The target is a type II toxin-antitoxin system RelE/ParE family toxin from Actinomycetes.

Target sequence: MNLRLREHPRARDELRDAASWYEEEPRLGDEFLDAIDATLTHILEWPLSAPRIPGWDRSPLVRSMGVKLFPYRVMYFITDTEIVILAYSHQKRYPGYWQNRFGS

Starting binder, a nanobody numbered sequentially along its chain: DVQLQESGGGSVQAGGSLTLSCTASGLLIRLGPIGWYRQAPGKERELIATIGPFGKTNYKDSVQGRFIITRDNTGDNTKSTVTLQMNRLKPEDTAVYYCNTRPRSTKEDTWGQGTRVTVSS

The two are predicted to dock like this:
């Protein structure tokens, strides 16, 4: 699959905020961003491999992939041309808080 | 697929100013550091300025106070534009200027093609 990656603006802000928070401890900032990079690389290579989120039966289908060693998941959906990142969701966020992001 | 392109080089007289631009694209390029290097003929490439993803800057002593590196913090994370404002230029600033990043996926330096700056006295 040769889909273009796109991020919802609020997902972009979440990643920047999380990275900024980890940057205050530089050894964790690089490690966090390495984990995010690995997660996004996997999604780009195998976009259909991540499980669909439980209990979400609406269109479009939303998939999530955990970020190794960090309490984050990448929430995304796929169109004919794009992989759209809906959220970089901290595990303490309410489930489905990103549900208004489909019209970006 | 990391790509870097420099622009803005040219000739100026000593005391003048130039602005160099680096456009970078690649996965998470925006969240990695970007550096400016320069290389005069017959000399080693030297690092002169860096900027991190959140704006922290470092400068080589020889350019501190004269060069200003800035970074666009808007747009998606696959693109970044970094600017080097060069003021009070001296003939010894004559060099080919390169932007650089080290992508997290490869951990190897990636370079643009370079842009030539000539400062005449």

Every structure and every change in binding described here is a computed prediction, not a measurement.

The starting design serves as the reference until a mutant beats it. Its L31, in the CDR1 loop, rests against target L15 and L33. Where does the L31V mutant stand relative to the reference?

Prediction: Behind it, with no reliable binding pose. Valine is shorter than leucine and branches closer to the backbone, so it probably fits these hydrophobic neighbours less well.

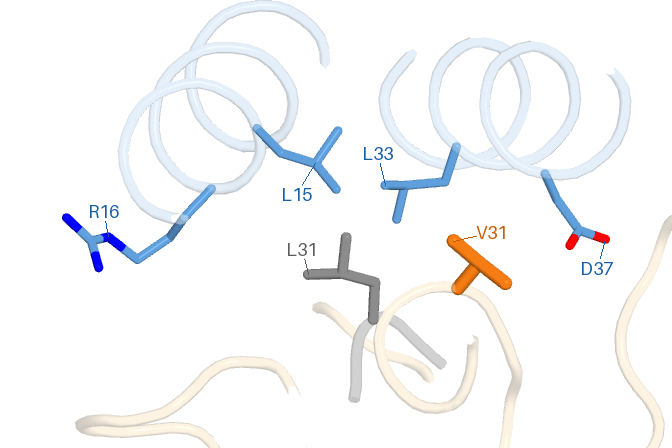
L31V beside target L15, R16, L33 and D37, with the old side chain gray, the new one orange and target residues blue. In every panel, a dashed line is a polar contact in that particular model; the description keeps to bonds found in a majority of the models.

Binder S105, in CDR3, only grazes target D37. Is S105V a swap that gains affinity?

Prediction: No, expected affinity falls, and the binder cannot be placed with confidence. So light a contact explains little, though a small polar residue may suit this acidic neighbourhood better than a greasy one.

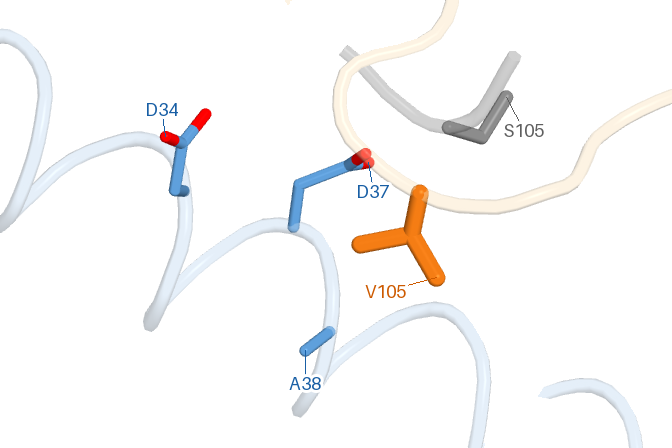
S105V with target D34, D37 and A38.

In CDR1, binder L28 lies against target I36, D37 and L40. Does L28K make the nanobody bind better?

Prediction: No, modelled binding stays about the same, and the swap is not kept. The lysine finds no lasting partner and the binder shifts. Its L31 leaves target L15 and meets I36 and D37, its F54 reaches target R12, and its L27 loses target L40. The gains may offset the losses.

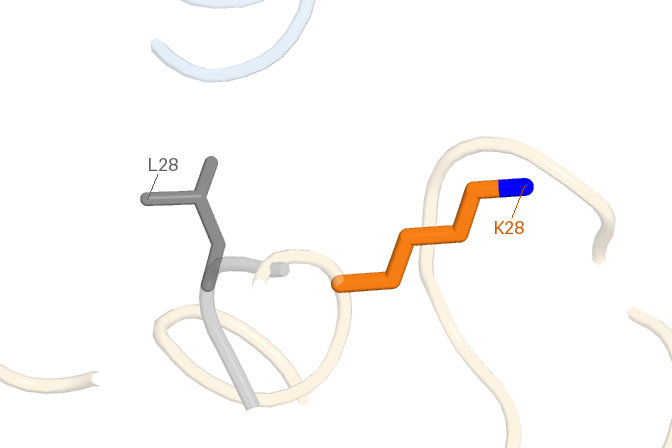
L28K, with the old binder laid onto the new pose and no target residue near enough to draw.

Binder R104, in CDR3, forms salt bridges with target D30 and D34 and leans on L33 and D37, while binder L31 touches target L15 and L33. Does pairing L31V with R104P do anything to binding?

Prediction: Yes, it weakens computed binding and leaves the pose uncertain. Proline cannot form salt bridges and constrains the backbone, but L31V is harmful alone, so the proline's share is unknown.

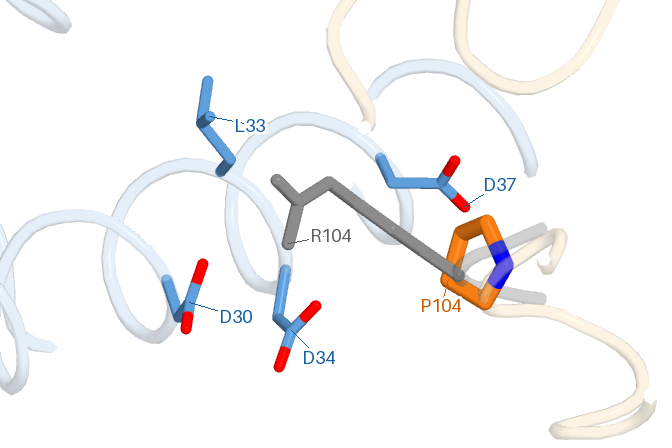
R104P laid onto the earlier pose, near target D30, L33, D34 and D37.

The ring of binder F54, in CDR2, covers A19, S20 and E23 on a target helix. How does F54P compare with the reference?

Prediction: It falls behind, and no dependable pose emerges. Proline likely gives up the broad surface that phenylalanine lays on the helix, and it may also bend the loop.

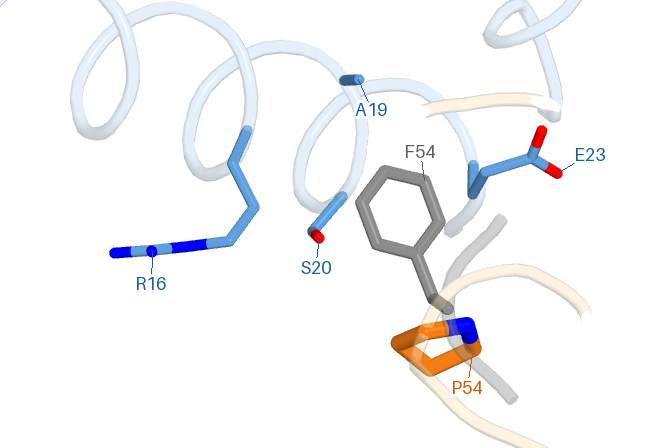
F54P with target R16, A19, S20 and E23.

Binder R30, in CDR1, sits close to another positive charge, target R16. Does R30I raise affinity?

Prediction: No, it lowers predicted affinity, and the binder's placement becomes unclear. Removing a repulsion is not enough here. Isoleucine, branched next to the backbone, may have an awkward shape for this site.

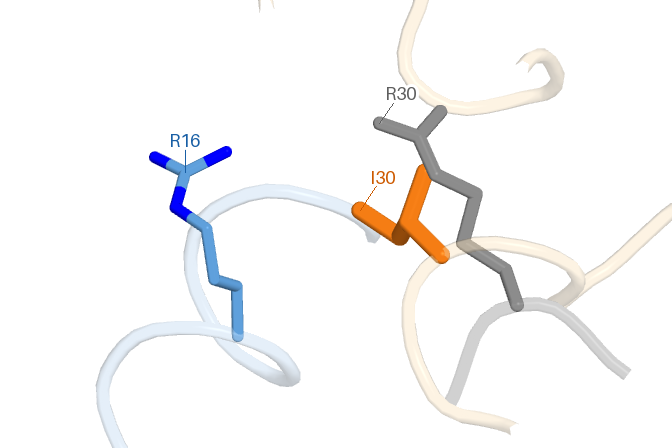
R30I beside target R16.

Glutamine also removes the charge that binder R30 holds near target R16. Does R30Q make binding any better?

Prediction: No, expected binding is about unchanged, so R30 stays. The glutamine hydrogen-bonds to target R12 and R16, but binder N73 loses its backbone hydrogen bond to R16, which may cancel the benefit.

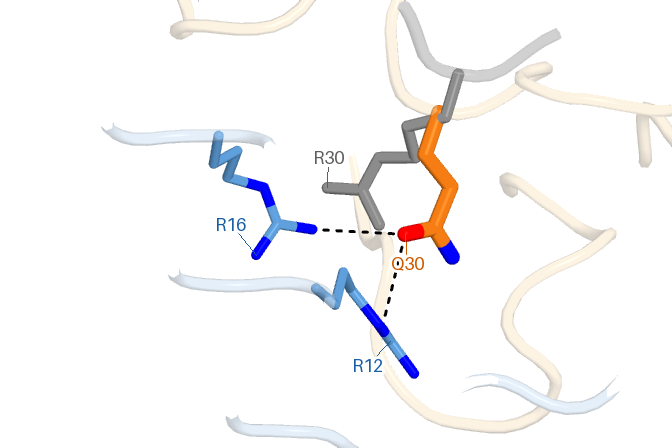
R30Q with target R12 and R16.

Binder L28 contacts target I36, D37 and L40, and binder F54 contacts target A19, S20 and E23. Do L28D and F54Y together affect binding at all?

Prediction: Yes, modelled binding weakens, without a trustworthy pose. Aspartate would bring a negative charge near target D37 and hydrophobic L40, a plausible penalty, but its effect cannot be separated from that of tyrosine's added hydroxyl.

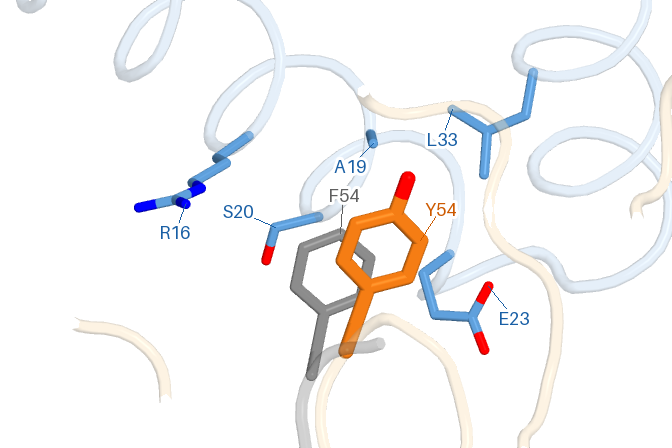
F54Y laid onto the earlier pose, among target R16, A19, S20, E23 and L33.

Binder I34, in CDR1, makes no sustained contact with the target. Where does I34M stand against the reference?

Prediction: Far ahead, and this mutant becomes the reference. The methionine has no stable target contact either, but the pose moves. Binder L28 trades target I36 for T41 and L44, binder L31 gains target D37, and binder L27 loses target L40. Binder R30 also moves away from the like charge of target R16. Flexible, unbranched methionine may act indirectly, letting CDR1 settle into a better position.

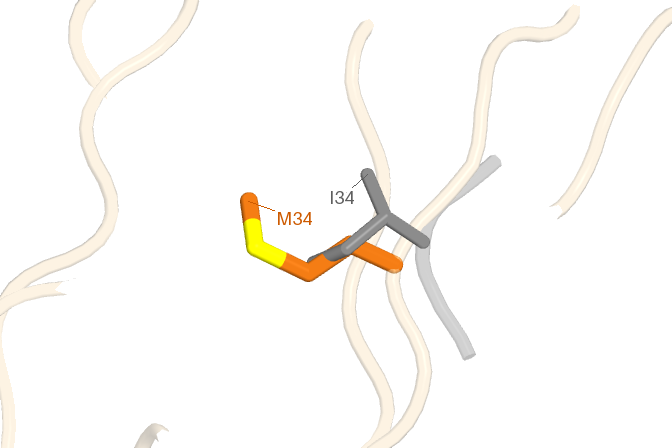
I34M, with no target residue close enough to be shown.

With M34 in place, binder L28 lies along target D37, L40, T41 and L44. Binder R104 retains its salt bridges to target D30 and D34 and its packing on L33 and D37, and it hydrogen-bonds to the D30 backbone. Is L28Y with R104N a gain in affinity?

Prediction: No, computed affinity drops sharply, and no pose is convincing. Tyrosine may crowd the helix while asparagine lacks arginine's reach and charge, though this pair alone cannot divide the blame.

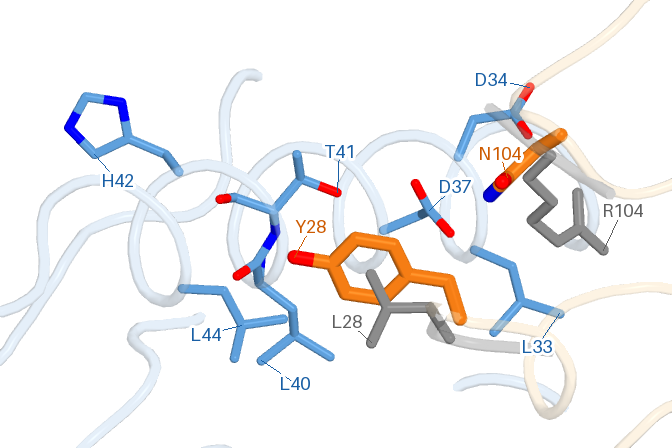
L28Y and R104N laid onto the earlier pose, with target residues including D34, D37, L40, T41 and L44.

Binder L28 again starts against target D37, L40, T41 and L44. Does L28F make the nanobody hold on better?

Prediction: No, it is expected to bind worse. The ring keeps target L40 and T41 and reaches L5, but loses D37 and L44, while binder F54 picks up target L33. Leucine's shape seems to follow this helix better than a larger, flat side chain does.

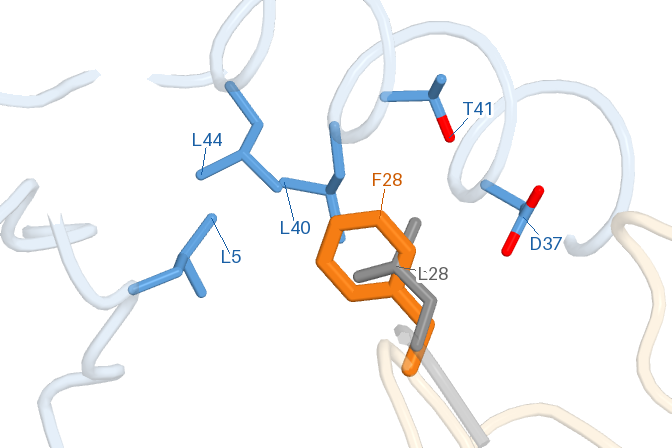
L28F among target L5, D37, L40, T41 and L44.

In the current reference, binder F54 rests on target L15, R16 and A19. Does F54E make any difference to binding?

Prediction: Yes, it greatly weakens predicted binding, and the pose is unresolved. Glutamate could in principle pair with target R16, but it is probably a poor replacement for a ring covering nonpolar L15 and A19.

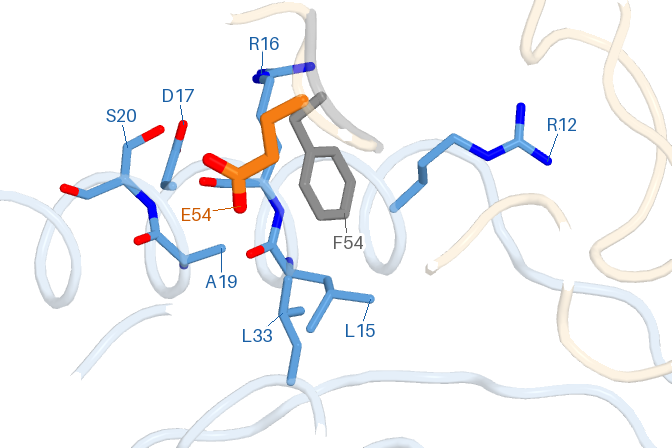
F54E laid onto the earlier pose, with target residues including R12, L15, R16 and A19.

Binder R104 pairs with target D30 and D34 and stretches across L33 and D37. Where does R104N, on its own, stand relative to the reference?

Prediction: Behind it. The asparagine holds no steady contact, and the binder moves: its L27 leaves target L44 for L5, R6 and E7, and its L28 loses target D37 and T41. This suggests that the long, positive arginine anchors the pose at the acidic patch.

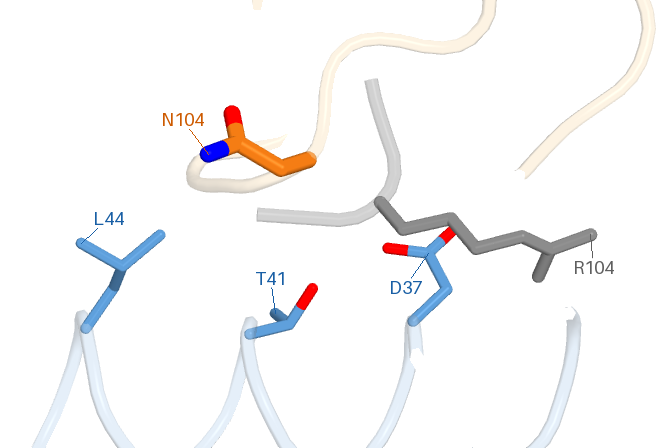
R104N with the old binder laid onto the new pose, near target D37, T41 and L44.

Binder L27, in CDR1, touches target L44, while binder R104 bridges to target D30 and D34. Does combining L27F with R104T improve affinity?

Prediction: No, modelled affinity is much lower, and the binder finds no clear seat. Threonine cannot replace the salt bridges, which probably contributes, but the effect of L27F is not isolated.

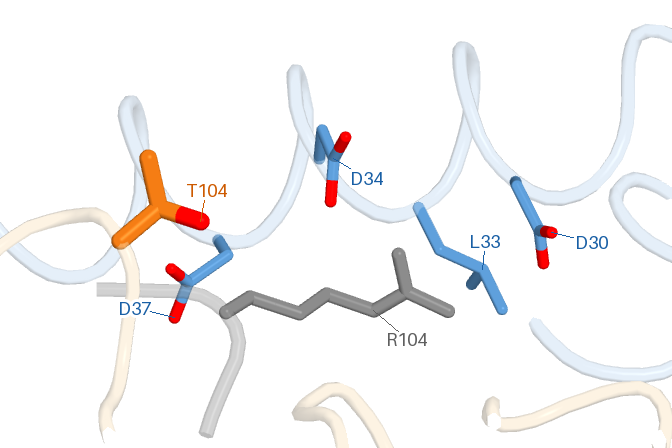
R104T with target D30, L33, D34 and D37.

Binder S105 still only brushes target D37. Does the much larger side chain of S105Y help the nanobody bind?

Prediction: No, expected binding is far worse, with no well-defined pose. Valine and tyrosine both lose to serine, so the loop may need a small residue beside binder R104, although the contacts do not show why.

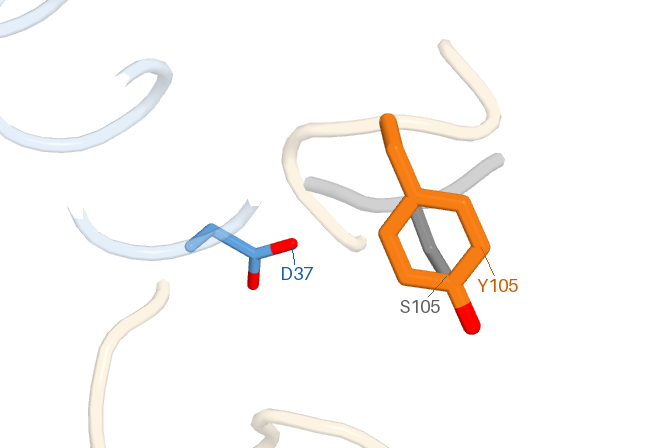
S105Y laid onto the earlier pose, beside target D37.

Binder L31 now sits against target D37. Does L31I, which merely moves a methyl branch, do anything to binding?

Prediction: Yes, it weakens computed binding severely. The isoleucine touches target L33 instead of D37, and binder R104 loses its hydrogen bond to the backbone of target D30. Both isoleucine and valine branch next to the backbone, so shape seems to matter here beyond hydrophobicity.

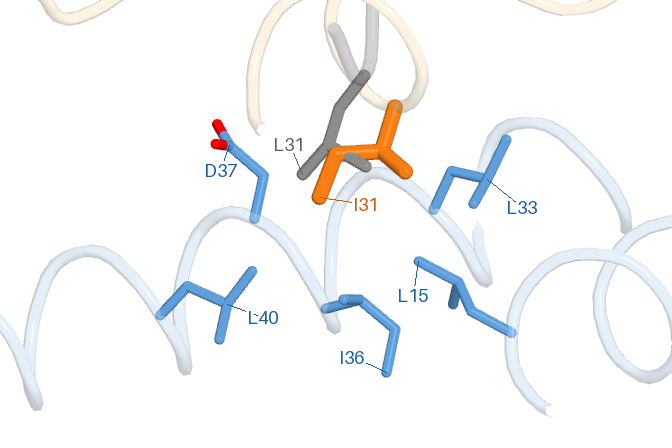
L31I among target L15, L33, I36, D37 and L40.

Neither binder G32, in CDR1, nor binder G52, in CDR2, has a persistent target contact. Where does a mutant with both G32A and G52A stand?

Prediction: Ahead of the reference, which it replaces, so both swaps join I34M. Neither alanine engages the target steadily, but binder R30 gains a salt bridge to target E7. Alanine allows fewer backbone shapes than glycine and may steady the loops, though neither swap can be credited alone.

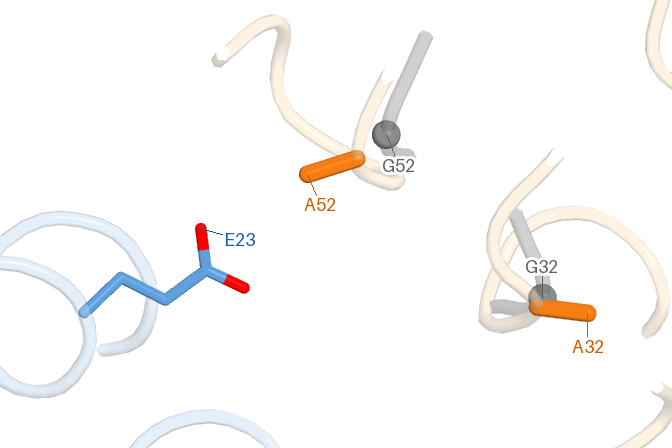
G32A and G52A, shown with target E23.

Binder R30 now pairs with target E7 but also lies near the positive charge of target R12. Does R30F bring a gain in affinity?

Prediction: Yes, predicted affinity improves, and this mutant becomes the reference. The ring lies against target E7, R12 and L15. Binder L31 adds target I36 and binder F54 adds target R12, while binder L28 releases target D37. Broad packing and relief from repulsion probably outweigh the lost salt bridge. A flat ring may offer a fit that isoleucine and glutamine do not, although those swaps come from the starting design, with its different pose.

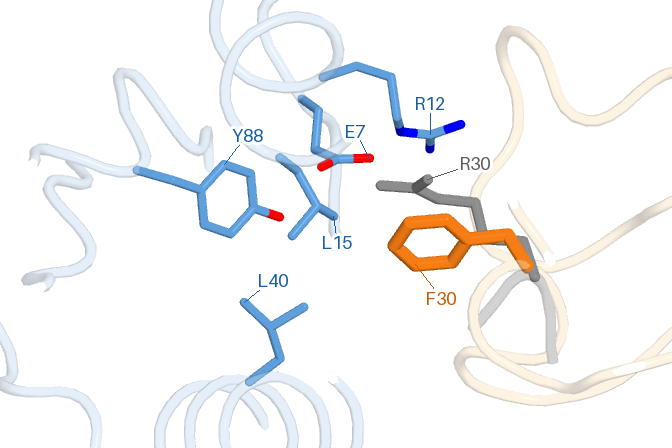
R30F among target E7, R12, L15, L40 and Y88.

The best design overall carries R30F, G32A, I34M and G52A. It is predicted to bind far better than the start, with a confidently modelled interface.

Final sequence: DVQLQESGGGSVQAGGSLTLSCTASGLLIFLAPMGWYRQAPGKERELIATIAPFGKTNYKDSVQGRFIITRDNTGDNTKSTVTLQMNRLKPEDTAVYYCNTRPRSTKEDTWGQGTRVTVSS

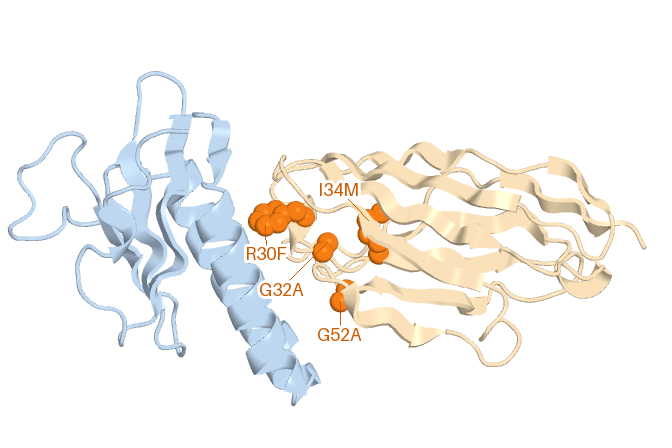
The whole final complex, with the target pale blue, the binder pale orange and the side chains that differ from the start as orange spheres.

The predictions favor a binder that lays well-shaped hydrophobic side chains along this target's helices. Binder L27 and L28 meet target L44, with L28 also covering L40 and T41, and binder L31 sits on target I36 and D37. Phenylalanine suits binder position 30, against target E7, R12 and L15, and position 54, against target R12, L15, R16 and A19.

At the acidic patch they favor a long, positive side chain, with binder R104 bridging to target D30 and D34. Other contacts in the final model are untested by swaps: binder K107 pairs with target D34, binder P53 touches target L33, the backbones of framework N73 and G75 hydrogen-bond to target R12, and framework N77 hydrogen-bonds to target E7. Away from direct contact, methionine at binder position 34 and the alanine pair at 32 and 52 are preferred, perhaps because they position the loops.

On the binder, the predictions argue against valine or isoleucine at 31, isoleucine at 30, phenylalanine at 28, proline or glutamate at 54, valine or tyrosine at 105, and giving up the arginine at 104.